Engineer: The target is a protein containing a cro/C1-type helix-turn-helix domain. Its sequence is MKNDLKVRRARHELTQSDLAEAVDVSRQTISAIEAGRYNPSLELAFHLAEYFDCSIEDIFEPPLTKEESQS
Our starting antibody Fv is VH: QVQLQESGPGLVKPSETLSLTCTVSGYSISSRYLWGWIRQPPGKGLEWIGSIFSPKITIYNPSLKTRVTISVDTSKNQFSLKLSSVTAADTAVYYCARLSYTEDPEVGWYFSGFDIWGQGTMVTVSS VL: QSALTQPPSASGSPGQSVTISCTGTSSDVRYLGYVSWYQQHPGKAPKLMIYEVSKRPSGVPDRFSGSKSGNTASLTVSGLQAEDEADYYCSSPARGFLLVFGGGTKLTVL
Where does it sit?

Analyst: Over the target's L42–F46 helical face, the preceding loop, I56 and the C-terminal tail. HC and LC mark the antibody's heavy and light chains, each numbered sequentially; residues without a chain label are the target's. All structures, and all verdicts on whether binding rises, falls or holds, are computed rather than measured.

Engineer: Does the HC S54->T + HC G108->S design bind less well than the starting one?

Analyst: No, about as well, by prediction. HC T54 only grazes E43, and HC S108 brushes the target as lightly as the glycine does. LC Y31 trades contact with T65 for a hydrogen bond to E57. The starting design remains the incumbent, our best so far.

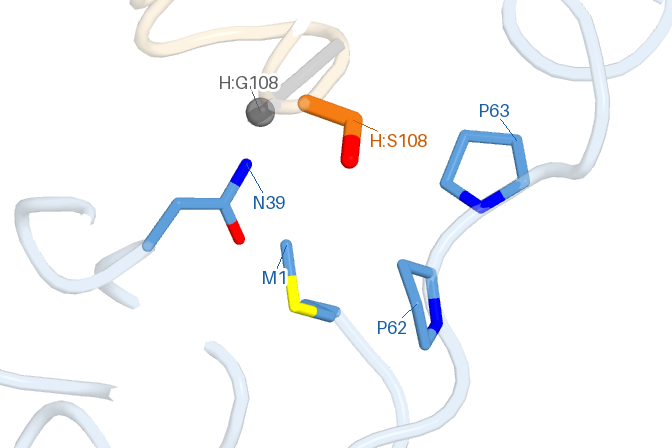
HC G108->S beside target M1, N39, P62 and P63, with old side chains gray, new ones orange and target residues blue. In every panel, a dashed line is a polar contact in that particular model; the description keeps to bonds found in a majority of the models.

Engineer: Is binding lower or higher after HC I59->L + HC P105->E?

Analyst: Predicted higher, so both swaps enter the incumbent. HC I59 merely skims E57, whereas leucine lies against F46, a natural hydrophobic partner. HC E105 makes a backbone hydrogen bond to N39, which the proline only brushes. HC S54 and LC Y31 also gain hydrogen bonds, so the credit can't be assigned.

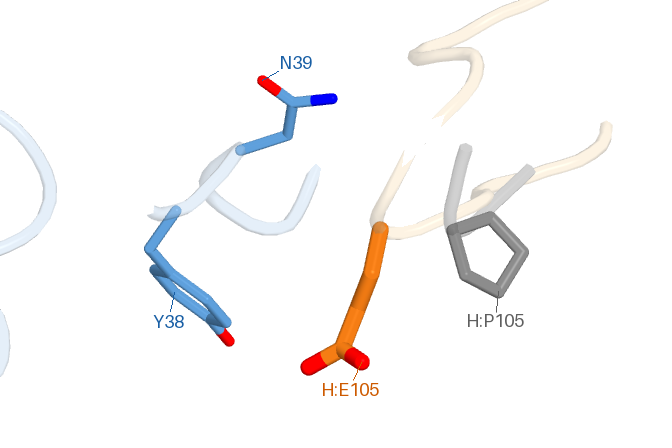
HC P105->E beside target Y38 and N39.

Engineer: Tighter or looser after HC L34->F + HC L99->G?

Analyst: Tighter in the model, and both are kept. HC L34 has no lasting contact, but the larger phenylalanine reaches L42 and F46. HC R32 gains a salt bridge to E43 as HC S54 loses its bond there. HC position 99 stays off the target; glycine might make room for the ring, but that is inference.

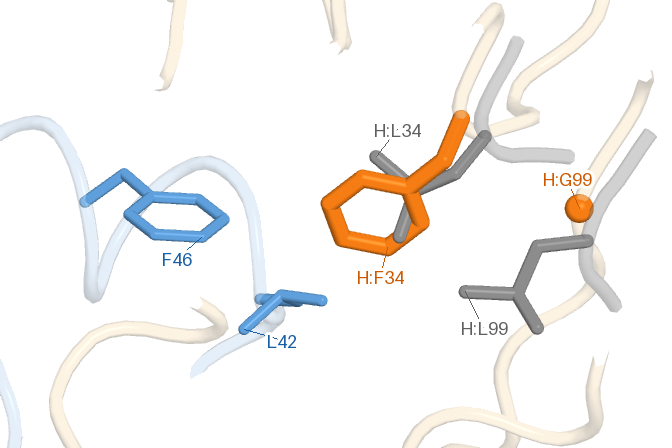
HC L34->F + HC L99->G near target L42 and F46.

Engineer: What would you expect from HC F53->Y + HC D104->E?

Analyst: Expect much weaker binding; the incumbent stays. HC F53 nestles against L42, E43 and F46, while HC D104 only grazes N39. The variant has no reliable placement. An added hydroxyl may fit poorly in that largely greasy spot, though neither swap appears alone.

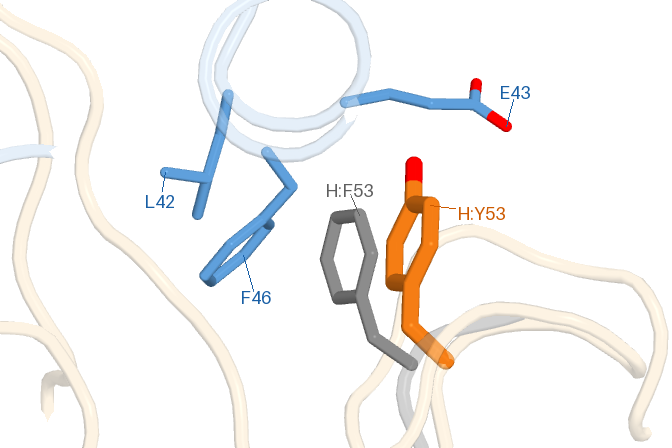
HC F53->Y beside target L42, E43 and F46, with the variant laid onto the earlier pose.

Engineer: Can you tell me whether HC F34->V + HC G108->A damages the interface?

Analyst: Yes, predicted binding suffers badly, so neither is kept. Valine loses the ring's hold on L42 and F46, the HC R32 salt bridge goes, and HC F53 leaves L42 and E43. HC A108 settles against M1 and N39, more contact than glycine makes, so I suspect the missing ring.

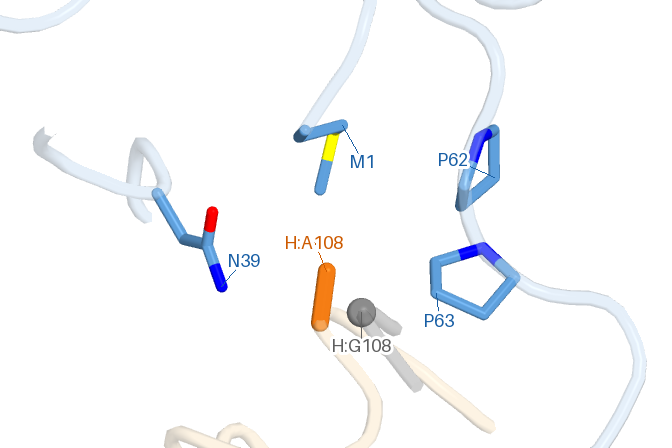
HC G108->A beside target M1, N39, P62 and P63.

Engineer: Is HC R32->E + HC I57->L + HC E105->P + LC F97->T worse at binding?

Analyst: Yes, far worse by prediction, with no dependable pose, and we drop it. In the incumbent, HC R32 pairs with E43, HC I57 covers F46 and H47, HC E105 bonds to N39, and LC F97 meets L42, F46 and I56. Glutamate could repel E43, and threonine offers much less hydrophobic surface than phenylalanine, but the blame can't be divided.

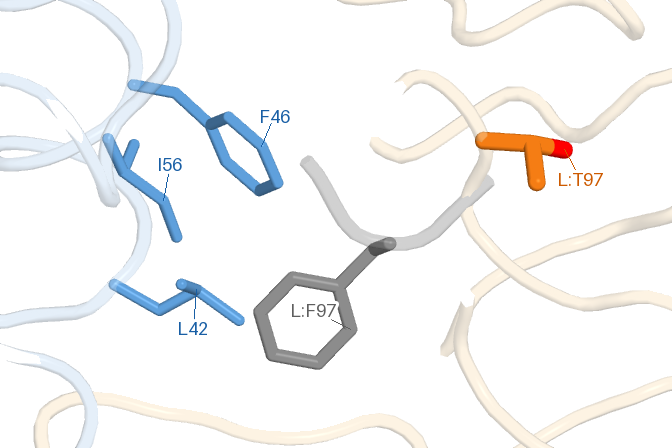
LC F97->T beside target L42, F46 and I56, with the variant laid onto the earlier pose.

Engineer: Does LC Y31->H + LC Y34->F + LC S54->N + LC G96->K bind less well than the incumbent?

Analyst: Yes, less well in the model, so the incumbent stands. LC H31 newly reaches L64 and T65, LC F34 brushes L64 instead of P63, and LC position 54 stays clear. LC K96 keeps the glycine's backbone bond to E57 and adds packing on S55 and E57. HC I57 loses H47, but the contacts don't really explain the decline.

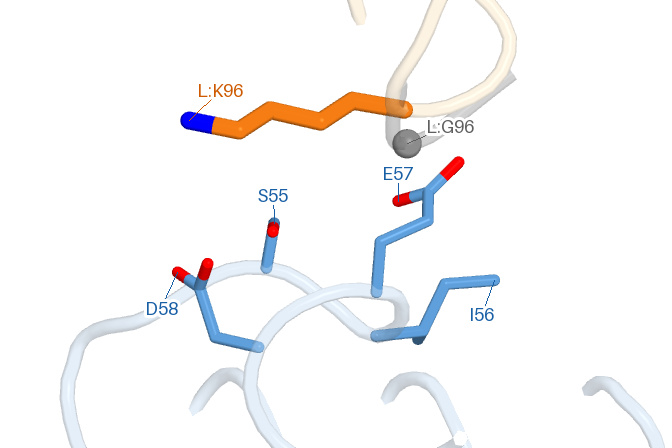
LC G96->K beside target S55, I56, E57 and D58.

Engineer: Is binding lower or higher with HC I57->R + LC F97->Q?

Analyst: Predicted lower, and neither carries forward. HC R57 retains F46 and forms salt bridges to E43 and E50. But LC Q97 gives up the ring's contacts with L42, F46 and I56, just grazing E57. The pose moves, and HC W109 loses its hydrogen bond to the P40 backbone. New charge pairs apparently don't repay these losses.

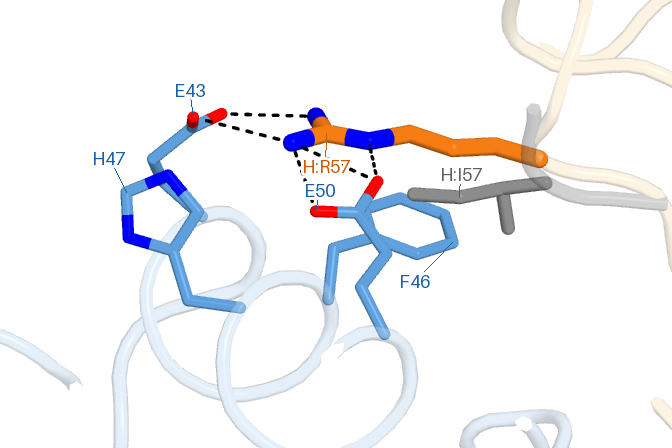
HC I57->R near target E43, F46, H47 and E50, with the old binder laid onto the new pose.

Engineer: Tighter or looser after HC L59->Y + HC V107->I?

Analyst: Much looser, as modelled, so the incumbent holds. HC Y59 keeps F46 and adds a hydrogen bond to E57, while HC I107 touches K66 as the valine does. Yet the antibody shifts, parting HC F53 from L42 and HC I57 from H47. The extra bulk may unsettle the fit along the helix.

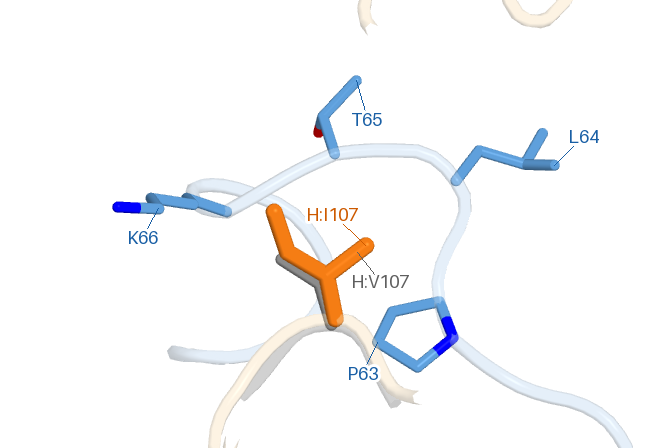
HC V107->I near target P63, L64, T65 and K66.

Engineer: What would you expect from HC E106->P + HC G108->P + HC Y110->L + LC R95->K?

Analyst: Expect stronger binding, probably; all four join the incumbent. HC P108 rests against M1 and P63, which glycine only skims. LC K95 preserves the arginine's salt bridge to D58 and packs against S55 instead of hydrogen bonding to it. HC positions 106 and 110 stay off the target, and HC E105 loses its N39 bond. The prolines may stiffen the loop helpfully, though no swap is isolated.

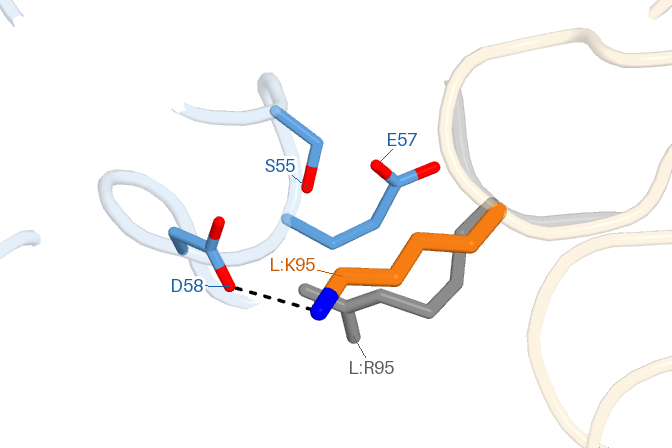
LC R95->K beside target S55, E57 and D58.

Engineer: Does HC S54->A + LC G33->N damage the interface?

Analyst: Yes, predicted binding suffers greatly, and both are dropped. HC A54 sits closer against E43 than serine, and LC position 33 makes no lasting contact either way. The light chain gains contacts at L64 and T65, but HC E103 loses S41 and its hydrogen bond to the L42 backbone. Replacing a flexible glycine might reshape the loop; the local contacts give no clear cause.

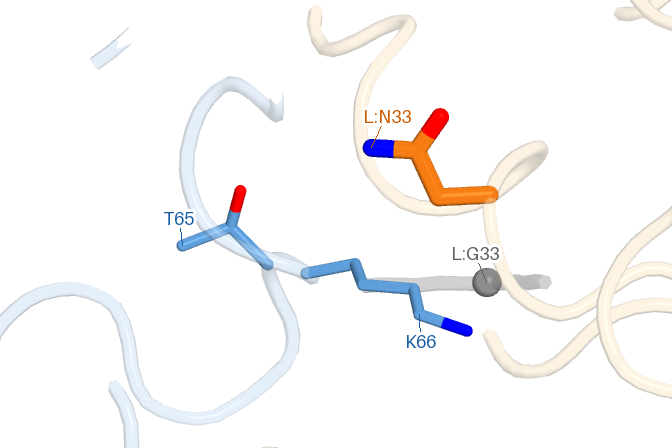
LC G33->N with target T65 and K66, the old binder laid onto the new pose.

Engineer: Is HC F34->L + HC I57->L worse at binding than the incumbent?

Analyst: Yes, predicted worse, so nothing changes. HC L34 fails to reach L42 and F46, as valine does. HC L57 keeps F46 but trades H47 for L42 and E43. In the shifted pose, HC F53 leaves E43 and F46, and the HC R32 salt bridge breaks. This again suggests that HC position 34 needs the ring's reach.

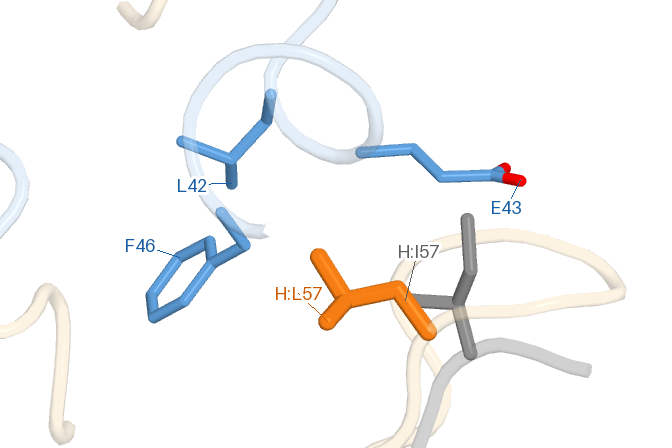
HC I57->L beside target L42, E43 and F46, with the old binder laid onto the new pose.

Engineer: Does HC F34->L + HC I57->L + HC L59->F + LC R30->L bind less well?

Analyst: Yes, far less well by prediction, with no trustworthy placement; the incumbent stays. The HC swaps all alter residues touching F46, while LC R30 has no lasting contact. Both designs with a ring at HC position 59 fare badly, suggesting limited room, though each carries other swaps.

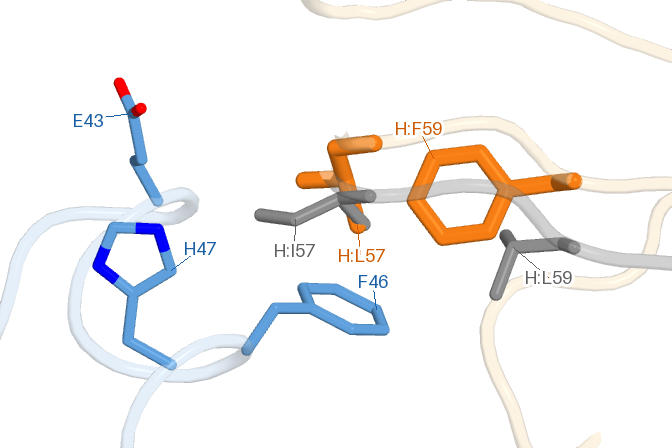
HC I57->L + HC L59->F near target E43, F46 and H47.

Engineer: Is binding lower or higher after HC E103->T + HC W109->L?

Analyst: Predicted much lower, without a credible pose, so neither is kept. HC W109 spans M1, P40, S41, L42, A45, I56 and F60, and bonds to the P40 backbone. Leucine has neither its breadth nor its ring NH. Threonine is probably too short to reproduce the bond from HC E103 to the L42 backbone. Either loss could matter.

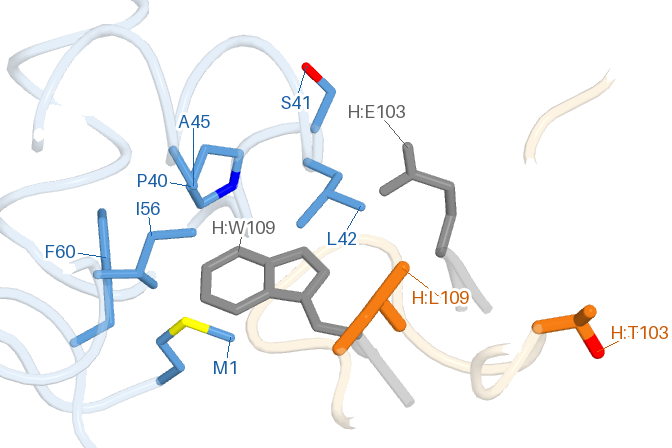
HC W109->L + HC E103->T amid target M1, P40, S41, L42, A45, I56 and F60.

Engineer: Tighter or looser after LC Y31->R + LC Y34->F?

Analyst: Neither, really, in the prediction, and the incumbent stays. Neither tyrosine holds the target steadily; LC R31 now grazes L64 and LC F34 leans on it. Extra contact with this tail seems to buy little.

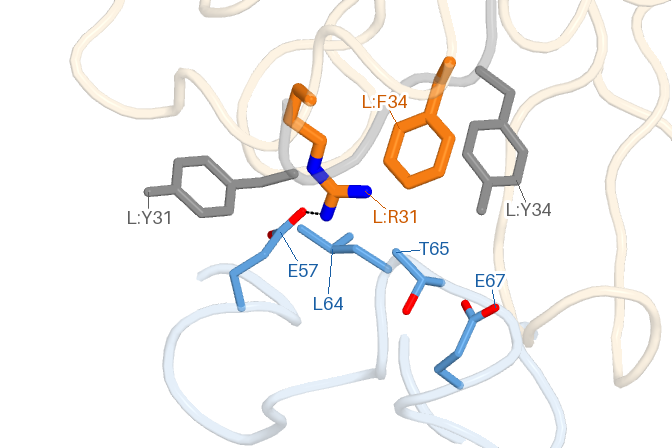
LC Y31->R + LC Y34->F near target E57, L64, T65 and E67.

Engineer: Which design comes out best overall?

Analyst: The one carrying HC L34->F + HC I59->L + HC L99->G + HC P105->E + HC E106->P + HC G108->P + HC Y110->L + LC R95->K. It is predicted to bind far better than the start, with moderate confidence in its interface. Its sequence is VH: QVQLQESGPGLVKPSETLSLTCTVSGYSISSRYFWGWIRQPPGKGLEWIGSIFSPKITLYNPSLKTRVTISVDTSKNQFSLKLSSVTAADTAVYYCARGSYTEDEPVPWLFSGFDIWGQGTMVTVSS VL: QSALTQPPSASGSPGQSVTISCTGTSSDVRYLGYVSWYQQHPGKAPKLMIYEVSKRPSGVPDRFSGSKSGNTASLTVSGLQAEDEADYYCSSPAKGFLLVFGGGTKLTVL

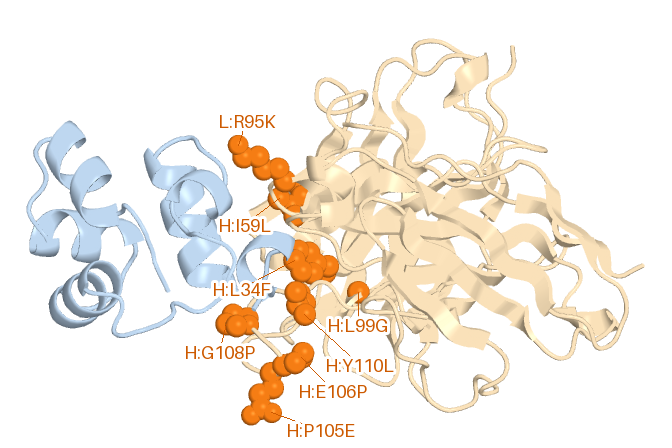
The whole final complex, target pale blue and binder pale orange, with side chains that differ from the start as orange spheres.

Engineer: So what does this target want from a binder?

Analyst: The predictions favor close hydrophobic cover of L42 and F46: phenylalanines at HC 34, HC 53 and LC 97, tyrosine at HC 101, and the aliphatic HC I57 and HC L59. They favor tryptophan at HC 109 and glutamate at HC 103, bonding to the backbones of P40 and L42 respectively, with HC P108 against M1 and P63. Positive side chains at HC 32 and LC 95 suit E43 and D58.

Since the swaps come in groups, the cautions are inferences. Avoid shrinking the central aromatics, making them polar, or crowding HC position 59, and don't trade the fit around L42 and F46 for extra salt bridges or contacts with the tail.